# Editing a minibinder against a Bacteroidota polyketide cyclase family protein

The binder covers a surface made of a helix rich in aromatic and aliphatic side chains, the exposed edge of a β-strand, and a neighboring loop. This surface belongs to the target, a Bacteroidota protein of the polyketide cyclase / dehydrase and lipid transport family.

Target sequence: MENENNVVFTKIEIQATPEQVWNVLTDWNMLKEWSSSFIGISVSKPVKGEKFVSYFKNPLSSGNIALEHICTEYEEGVKFGWSGDIIGKIKDHHVYSLEPTPSGTTLFKQEDGLHGPHSKFFNFLAEHKMTAMYKRFNKELKIRVESIYLKY

Starting binder, 70 residues: SEELDREVAERFLEKLEERDLDVDLDDNFHPLAAEALGGPSVRVSDPSPRFDRVVADIRELLEEALAAIS

Backbone model:
Amino acid sequence: MENENNVVFTKIEIQATPEQVWNVLTDWNMLKEWSSSFIGISVSKPVKGEKFVSYFKNPLSSGNIALEHICTEYEEGVKFGWSGDIIGKIKDHHVYSLEPTPSGTTLFKQEDGLHGPHSKFFNFLAEHKMTAMYKRFNKELKIRVESIYLKY
Amino acid sequence: SEELDREVAERFLEKLEERDLDVDLDDNFHPLAAEALGGPSVRVSDPSPRFDRVVADIRELLEEALAAIS
């Protein structure tokens, strides 16, 4: 029986418009210059329903870890989501989303979770650590975006 | 049950920390776990002997934990 809800939710306010945040987030070739975790994808633009590969820094070697995903959502300036086979029958469902604030800044949100057999066990193992990793990505994105657009 | 899953997961995390893997698991667990239990969708370039040992330890503990809740 699969877990239907995600369990990891993070957010951060970025002092830039959603279009500005999106431009940095989706400049895939530059990801590795500012992100310590998610460092690229195999395509120039994800297409909903199509496969792509995401790349993550390997913490214990000079290489990377490549994960195959299917793009589940792609709406320019709004959201990018994917799902992939993580562990046997366990799949993730990860979404980046941008919400404009009343002041014209952006609330960058992430959600994720593991779904499938024993999902409660896997989510309990991963929830704290995934939350920590995504909060770090949030801060790195914020720093990068604001360094480009929030100039004096 | 949800209580059993939680108890087994807590036990797993305690055992994982006891292994003294010299890895910041808060920032590294997800990619290491994906490799330890990964299917055909996971590839690792340029692995190290240390990476291989850490992954093997995580895999062993995960297998023991899954057996406990099966």

Every structure and binding outcome here is a computational prediction, and none comes from an assay. Each design is made from the incumbent, the best binder so far, and compared with it. Edits always refer to binder residues.

## D26N and A33Q

Binder D26, in helix 2, forms a salt bridge with target K129, while binder A33, in helix 3, has no steady partner. What happens when both become amides?

Predicted affinity falls sharply, and the binder cannot be placed with confidence. Losing the charge pair may contribute, but so may the larger side chain at position 33.

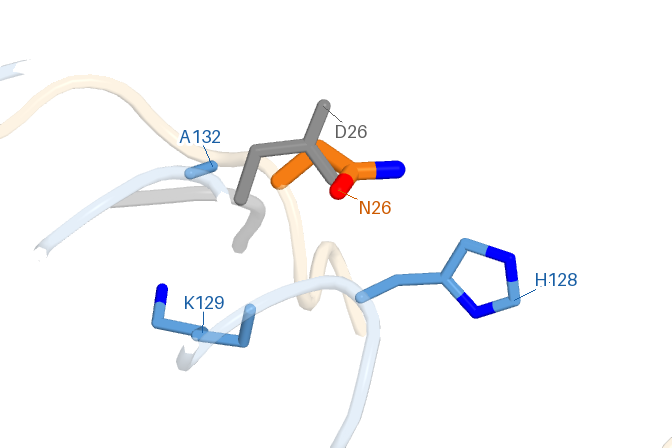
D26N near target H128, K129 and A132, with the old side chain gray, the new one orange and target residues blue. These views use one predicted model apiece and draw its polar contacts as dashes; a bond that most other predictions lack is treated as absent in the text.

## R43T

In the binder's strand, R43 makes a backbone hydrogen bond to the backbone of target A66. How does threonine fare here?

It is predicted to destabilize the complex greatly, leaving no reliable binding geometry. Threonine usually suits strands and has the same backbone groups, so the contact does not explain this.

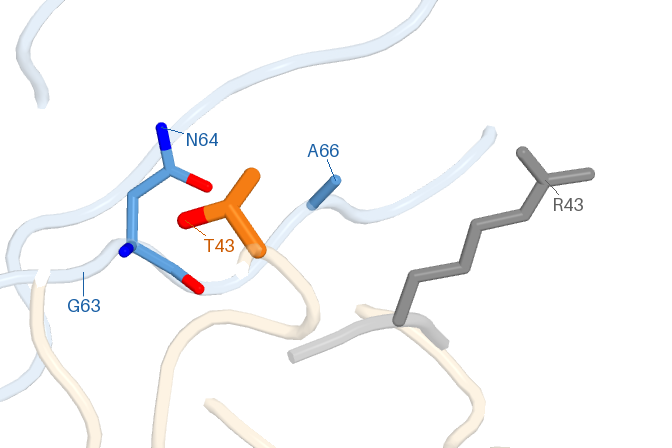
R43T overlaid on the earlier pose, beside target G63, N64 and A66.

## E17D

Binder E17, in helix 1, only grazes target K129. What does shortening it to aspartate do?

The edit is predicted to diminish binding, and the binder's placement becomes uncertain. The charge is unchanged, so shorter reach or aspartate's weaker helix preference may matter.

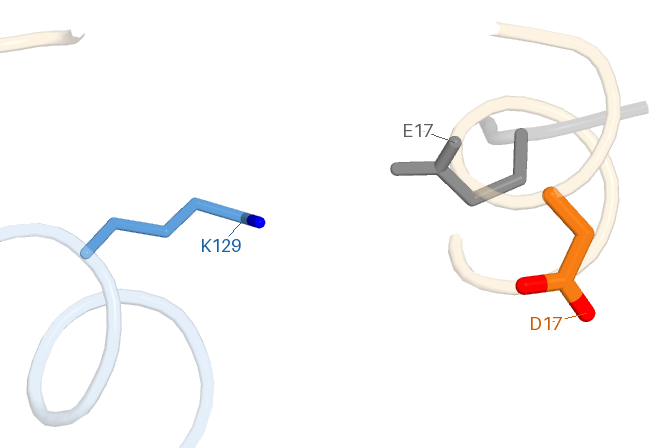
E17D superimposed on the earlier pose, with target K129.

## A9Y

Binder A9, in helix 1, nestles against target F121, F124 and L125. What follows from putting tyrosine there?

The edit is predicted to be neutral and is not kept. Y9 retains those partners and hydrogen-bonds to the backbone of target F124. However, binder E10 and L13 lose their packing against target F124 and L125, respectively, perhaps cancelling the gain.

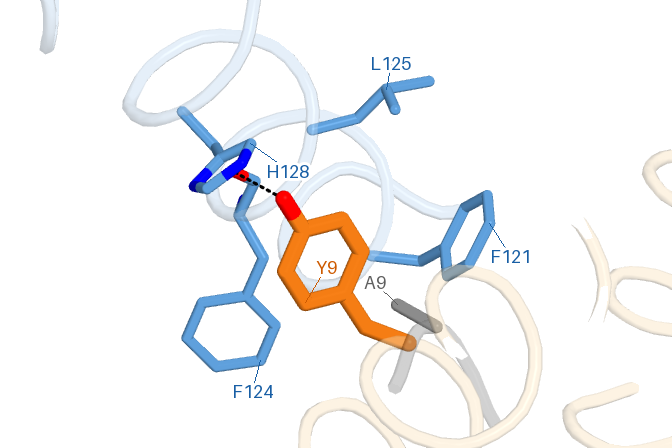
A9Y among target F121, F124, L125 and H128.

## E17M

What if binder E17, at the fringe of target K129, becomes an uncharged methionine?

This design is far inferior by the score and has no dependable pose. Methionine suits helices, so helix preference cannot explain both replacements. Glutamate's combination of length and charge may be what counts.

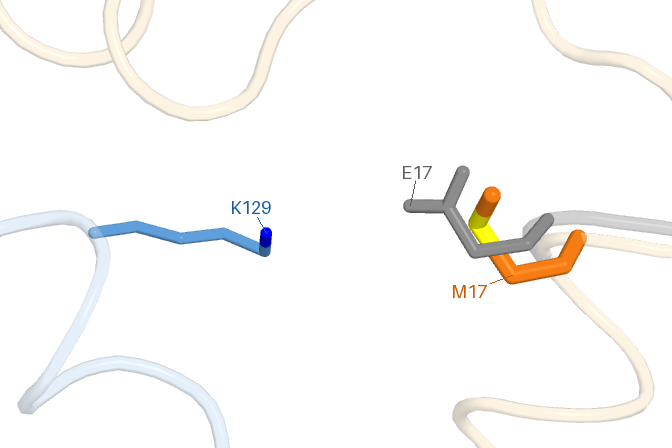
E17M laid over the earlier pose, next to target K129.

## L25M

Binder L25, in helix 2, also just brushes target K129. How does methionine compare?

It is predicted to be strongly deleterious, with no trustworthy docking arrangement. So faint a contact explains little, though leucine may support the binder's own fold.

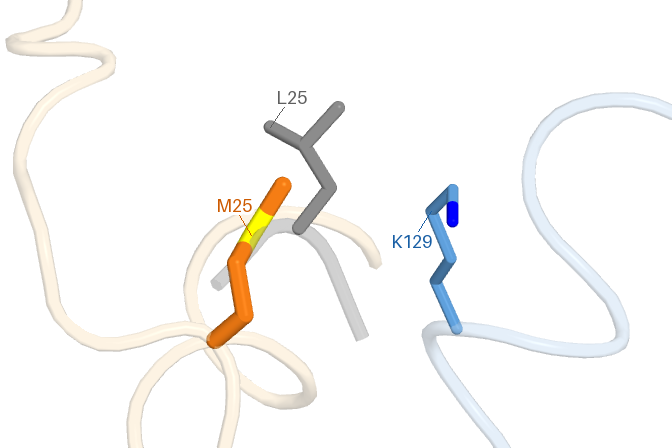
L25M and target K129, with the variant aligned to the earlier pose.

## V23F

Binder V23, in helix 2, rests against L60 in the target's loop. What does phenylalanine do in its place?

It is predicted to boost binding, and V23F is carried forward. F23 itself has no steady target contact. In helix 1, binder E2 and D5 gain packing against target F124 as binder E10 loses it, and binder L13 reaches target H128. The benefit may be indirect, through a reseating of that helix.

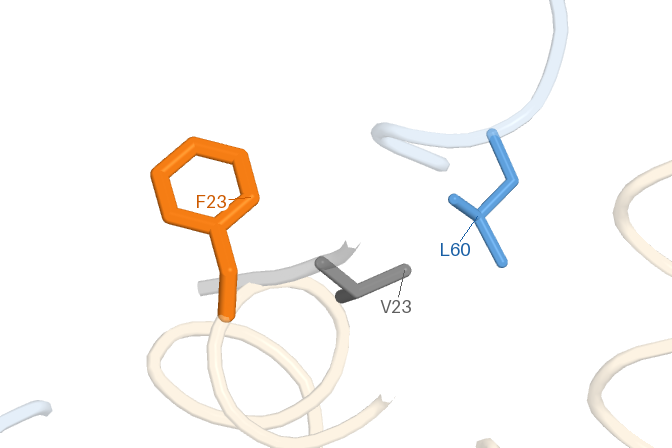
V23F shown with target L60.

## L37M

Binder L37, in helix 3, lies against target I87 and F122 in the starting complex. What comes of exchanging it for methionine?

Predicted affinity falls steeply, and no convincing complex emerges. This hydrophobic patch may prefer branched leucine to a more flexible chain.

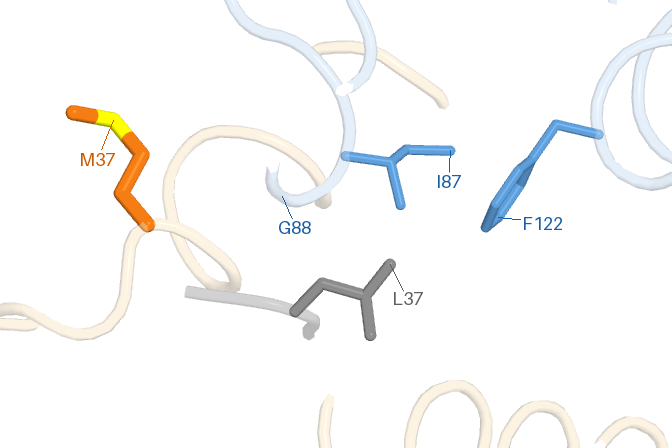
L37M overlaid on the earlier pose, near target I87, G88 and F122.

## F12L

Binder F12, in helix 1, touches target L125. How does the smaller leucine perform?

It is predicted to diminish binding greatly, leaving the binder's position unresolved. The ring plausibly fills space between the binder's core and the target helix that leucine cannot.

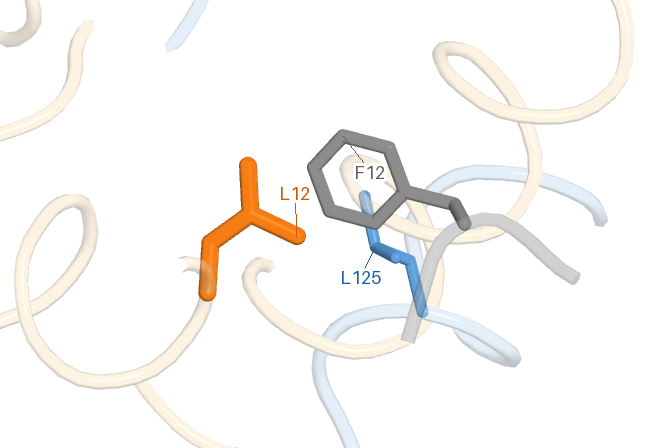
F12L superimposed on the earlier pose, beside target L125.

## G39S

Binder G39 sits in a loop without a consistent target partner. What does serine change?

Predicted affinity rises, and G39S joins V23F in the incumbent. S39 hydrogen-bonds to the backbone of target I86. Among other shifts, binder E10 and L13 replace E2 and D5 against target F124, and the backbone of binder D22 bonds to target K129. Serine may both anchor and stiffen the loop.

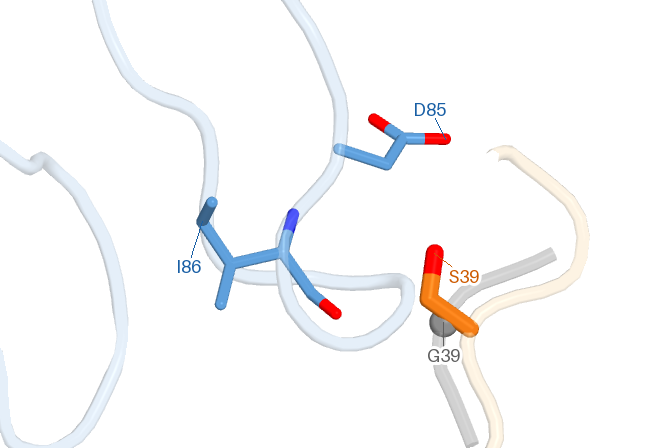
G39S beside target D85 and I86.

## A34R

Binder A34, in helix 3, contacts target I86. What is the effect of a long, positively charged arginine?

Predicted affinity stays about level, so the incumbent stands. R34 lies against target L67 and I86 and forms a salt bridge with target D92. The cost of desolvating and ordering arginine may offset these gains.

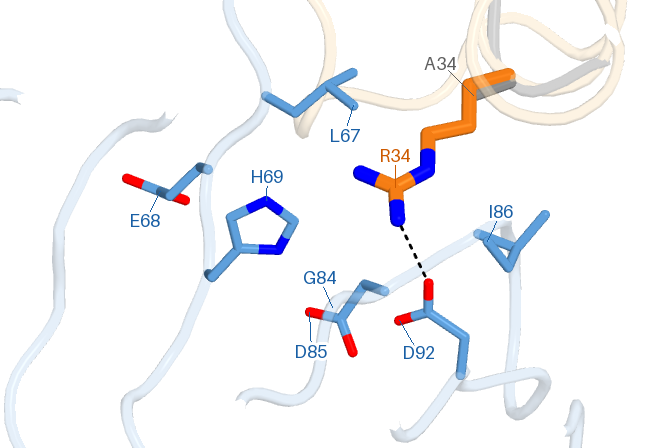
A34R among target L67, E68, H69, G84, D85, I86 and D92.

## L25E and F29A

Binder L25 now leans on target K129, and binder F29, in helix 3, meets target F122, L125, A126, K129 and M130. What happens with glutamate at 25 and alanine at 29?

The pair is predicted to destabilize the complex severely. A29 has no steady target contact, E25 merely skims target A132, M133 and R136, and binder D26 loses its salt bridge. Lost aromatic packing is a plausible cause, but the two edits cannot be separated.

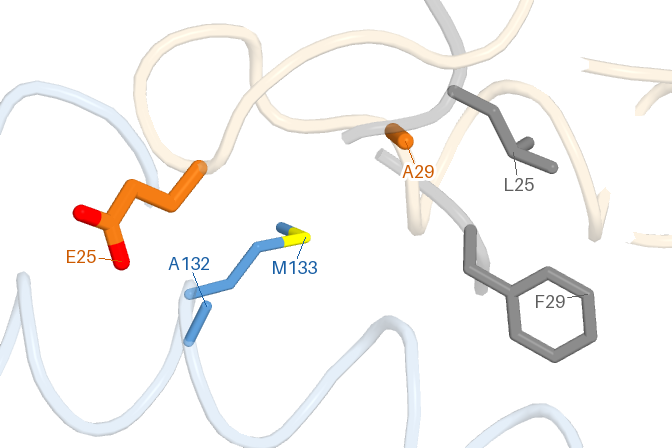
F29A and L25E near target A132 and M133, with the old binder laid onto the new pose.

## D46A

Binder D46, in a loop, hydrogen-bonds through its backbone to target S61. Does trimming it to alanine matter?

The edit is predicted to be neutral and is not adopted. A46 keeps the bond, which probably explains the tolerance, although binder D27 and F29 shed some contacts.

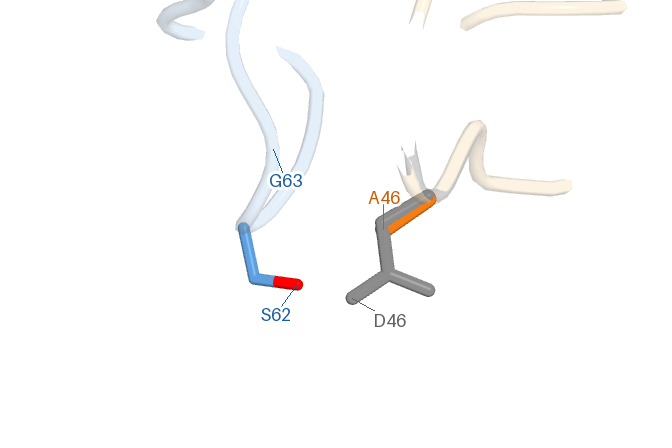
D46A next to target S62 and G63.

## S39H and L66F

Binder S39 bonds to the backbone of target I86, and binder L66, in helix 4, touches target H118, F121 and F122. How do rings fare at both positions?

The design is inferior by the score. H39 trades the hydrogen bond for packing against target D85, I86 and I87. F66 meets target I87 and F122 but leaves H118 and F121. Either loss could be responsible.

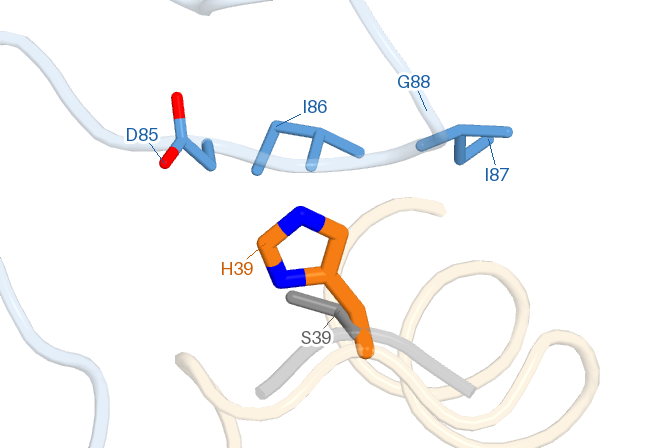
S39H beside target D85, I86, I87 and G88.

## H30K and I69L

Binder H30, in helix 3, hydrogen-bonds to target D112 and touches target L114 and M130. Binder I69, in helix 4, contacts target H118 and F121. What do lysine at 30 and leucine at 69 do together?

They are predicted to stabilize the complex, and both enter the incumbent. K30 forms salt bridges with target D92 and D112, hydrogen-bonds to target Y134 and still touches M130, while binder L69 keeps isoleucine's partners. Pairing an amine with these acids is an appealing explanation, but neither edit is tested alone.

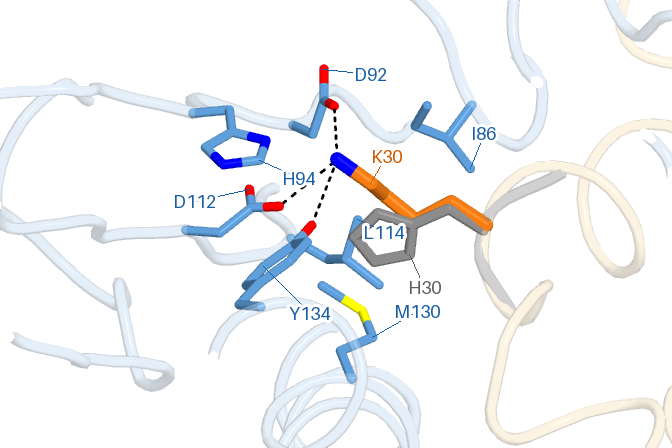
H30K among target I86, D92, H94, D112, L114, M130 and Y134.

## A34W

Binder A34 still sits against target I86. What difference does a bulky tryptophan make?

Predicted binding is essentially unchanged, and alanine stays. W34 keeps the same partner, while contacts elsewhere are both gained and lost. As with arginine, the site seems to accept bulk without rewarding it.

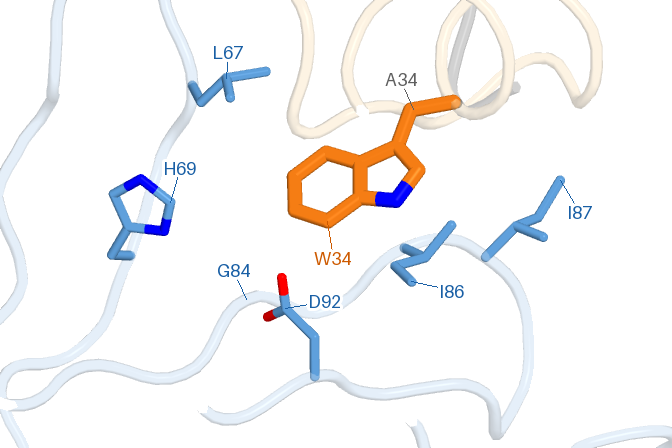
A34W among target L67, H69, G84, I86, I87 and D92.

## L69Y

Binder L69 lies against target H118 and F121. How does tyrosine fare beside these rings?

It is predicted to be deleterious. Y69 keeps both partners, but binder E2 loses its packing and salt bridge with target K120, and binder D5 leaves target F121. The larger side chain may nudge helix 1 aside.

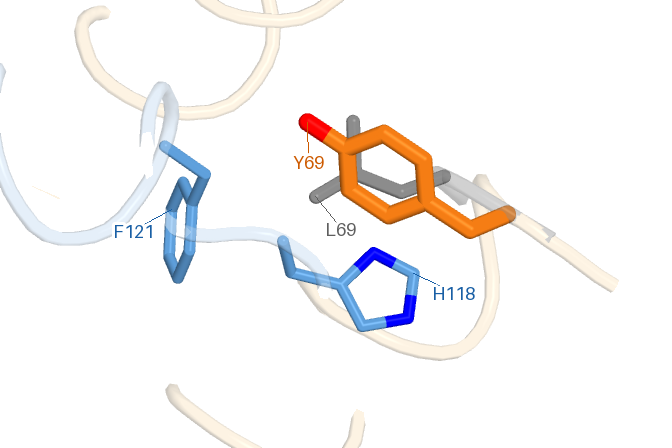
L69Y with target H118 and F121.

## F29W

Binder F29 touches target L125, A126, K129 and M130. What does enlarging it to tryptophan do?

Predicted affinity falls. W29 loses target A126 while keeping the others, and the salt bridge from binder E2 to target K120 disappears. The indole may fit this part of the helix less closely.

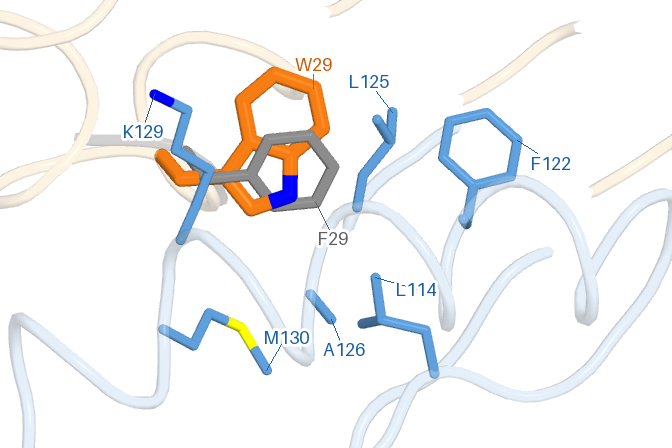
F29W among target L114, F122, L125, A126, K129 and M130.

## F29L and F51L

Binder F29 spans target L125, A126, K129 and M130, while binder F51, in helix 4, covers target N58 and L60. What if both become leucine?

The pair is predicted to diminish binding. L29 retains only target M130, and L51 only target L60. New contacts elsewhere apparently fail to repay the lost packing, though each edit's share is unknown.

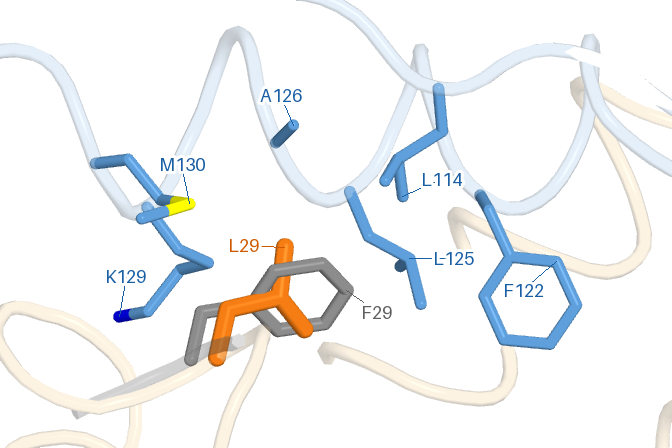
F29L among target L114, F122, L125, A126, K129 and M130.

## V23F, H30K, G39S and I69L together

The best design overall carries these four edits. It is far superior to the start by the score, and its interface is predicted with confidence.

Final sequence: SEELDREVAERFLEKLEERDLDFDLDDNFKPLAAEALGSPSVRVSDPSPRFDRVVADIRELLEEALAALS

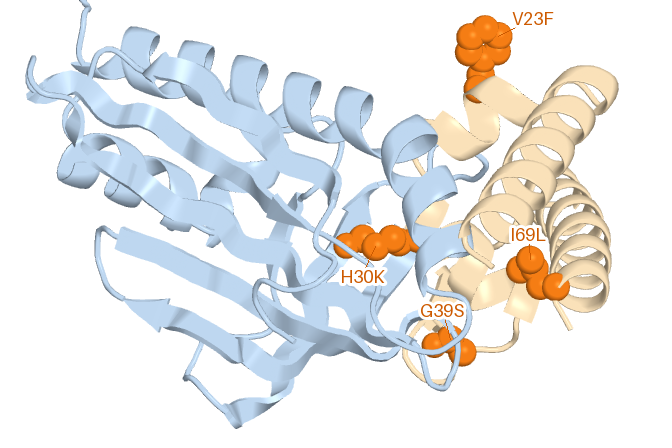
The whole final complex, with the target pale blue, the binder pale orange and side chains that differ from the start as orange spheres.

## What this target wants from a binder

The predictions favor closely fitted hydrophobic side chains along the target helix, around F121, F124 and L125. Binder A9, F12, L13, F29, L66 and L69 supply this packing, while binder L37 covers target I87 and binder F51 covers target L60. Phenylalanine is preferred at binder positions 12 and 29, leucine at 37, and an aliphatic residue at 69. Binder F23 appears to help indirectly.

The favored polar contacts put binder K30 beside target D92 and D112, binder D26 and D27 opposite target K129 and R136, and binder S39 against the backbone of target D85 and I86. Binder S41, R43 and S45 pair with the target's strand edge through their backbones.

The predictions argue against resizing F29, shrinking F12, placing tyrosine at 69, or swapping leucine for methionine at 25 or 37. Extra bulk at binder positions 9 and 34 brings no predicted gain. Binder E17 and R43 are best retained, even though their side chains show little direct contact with the target.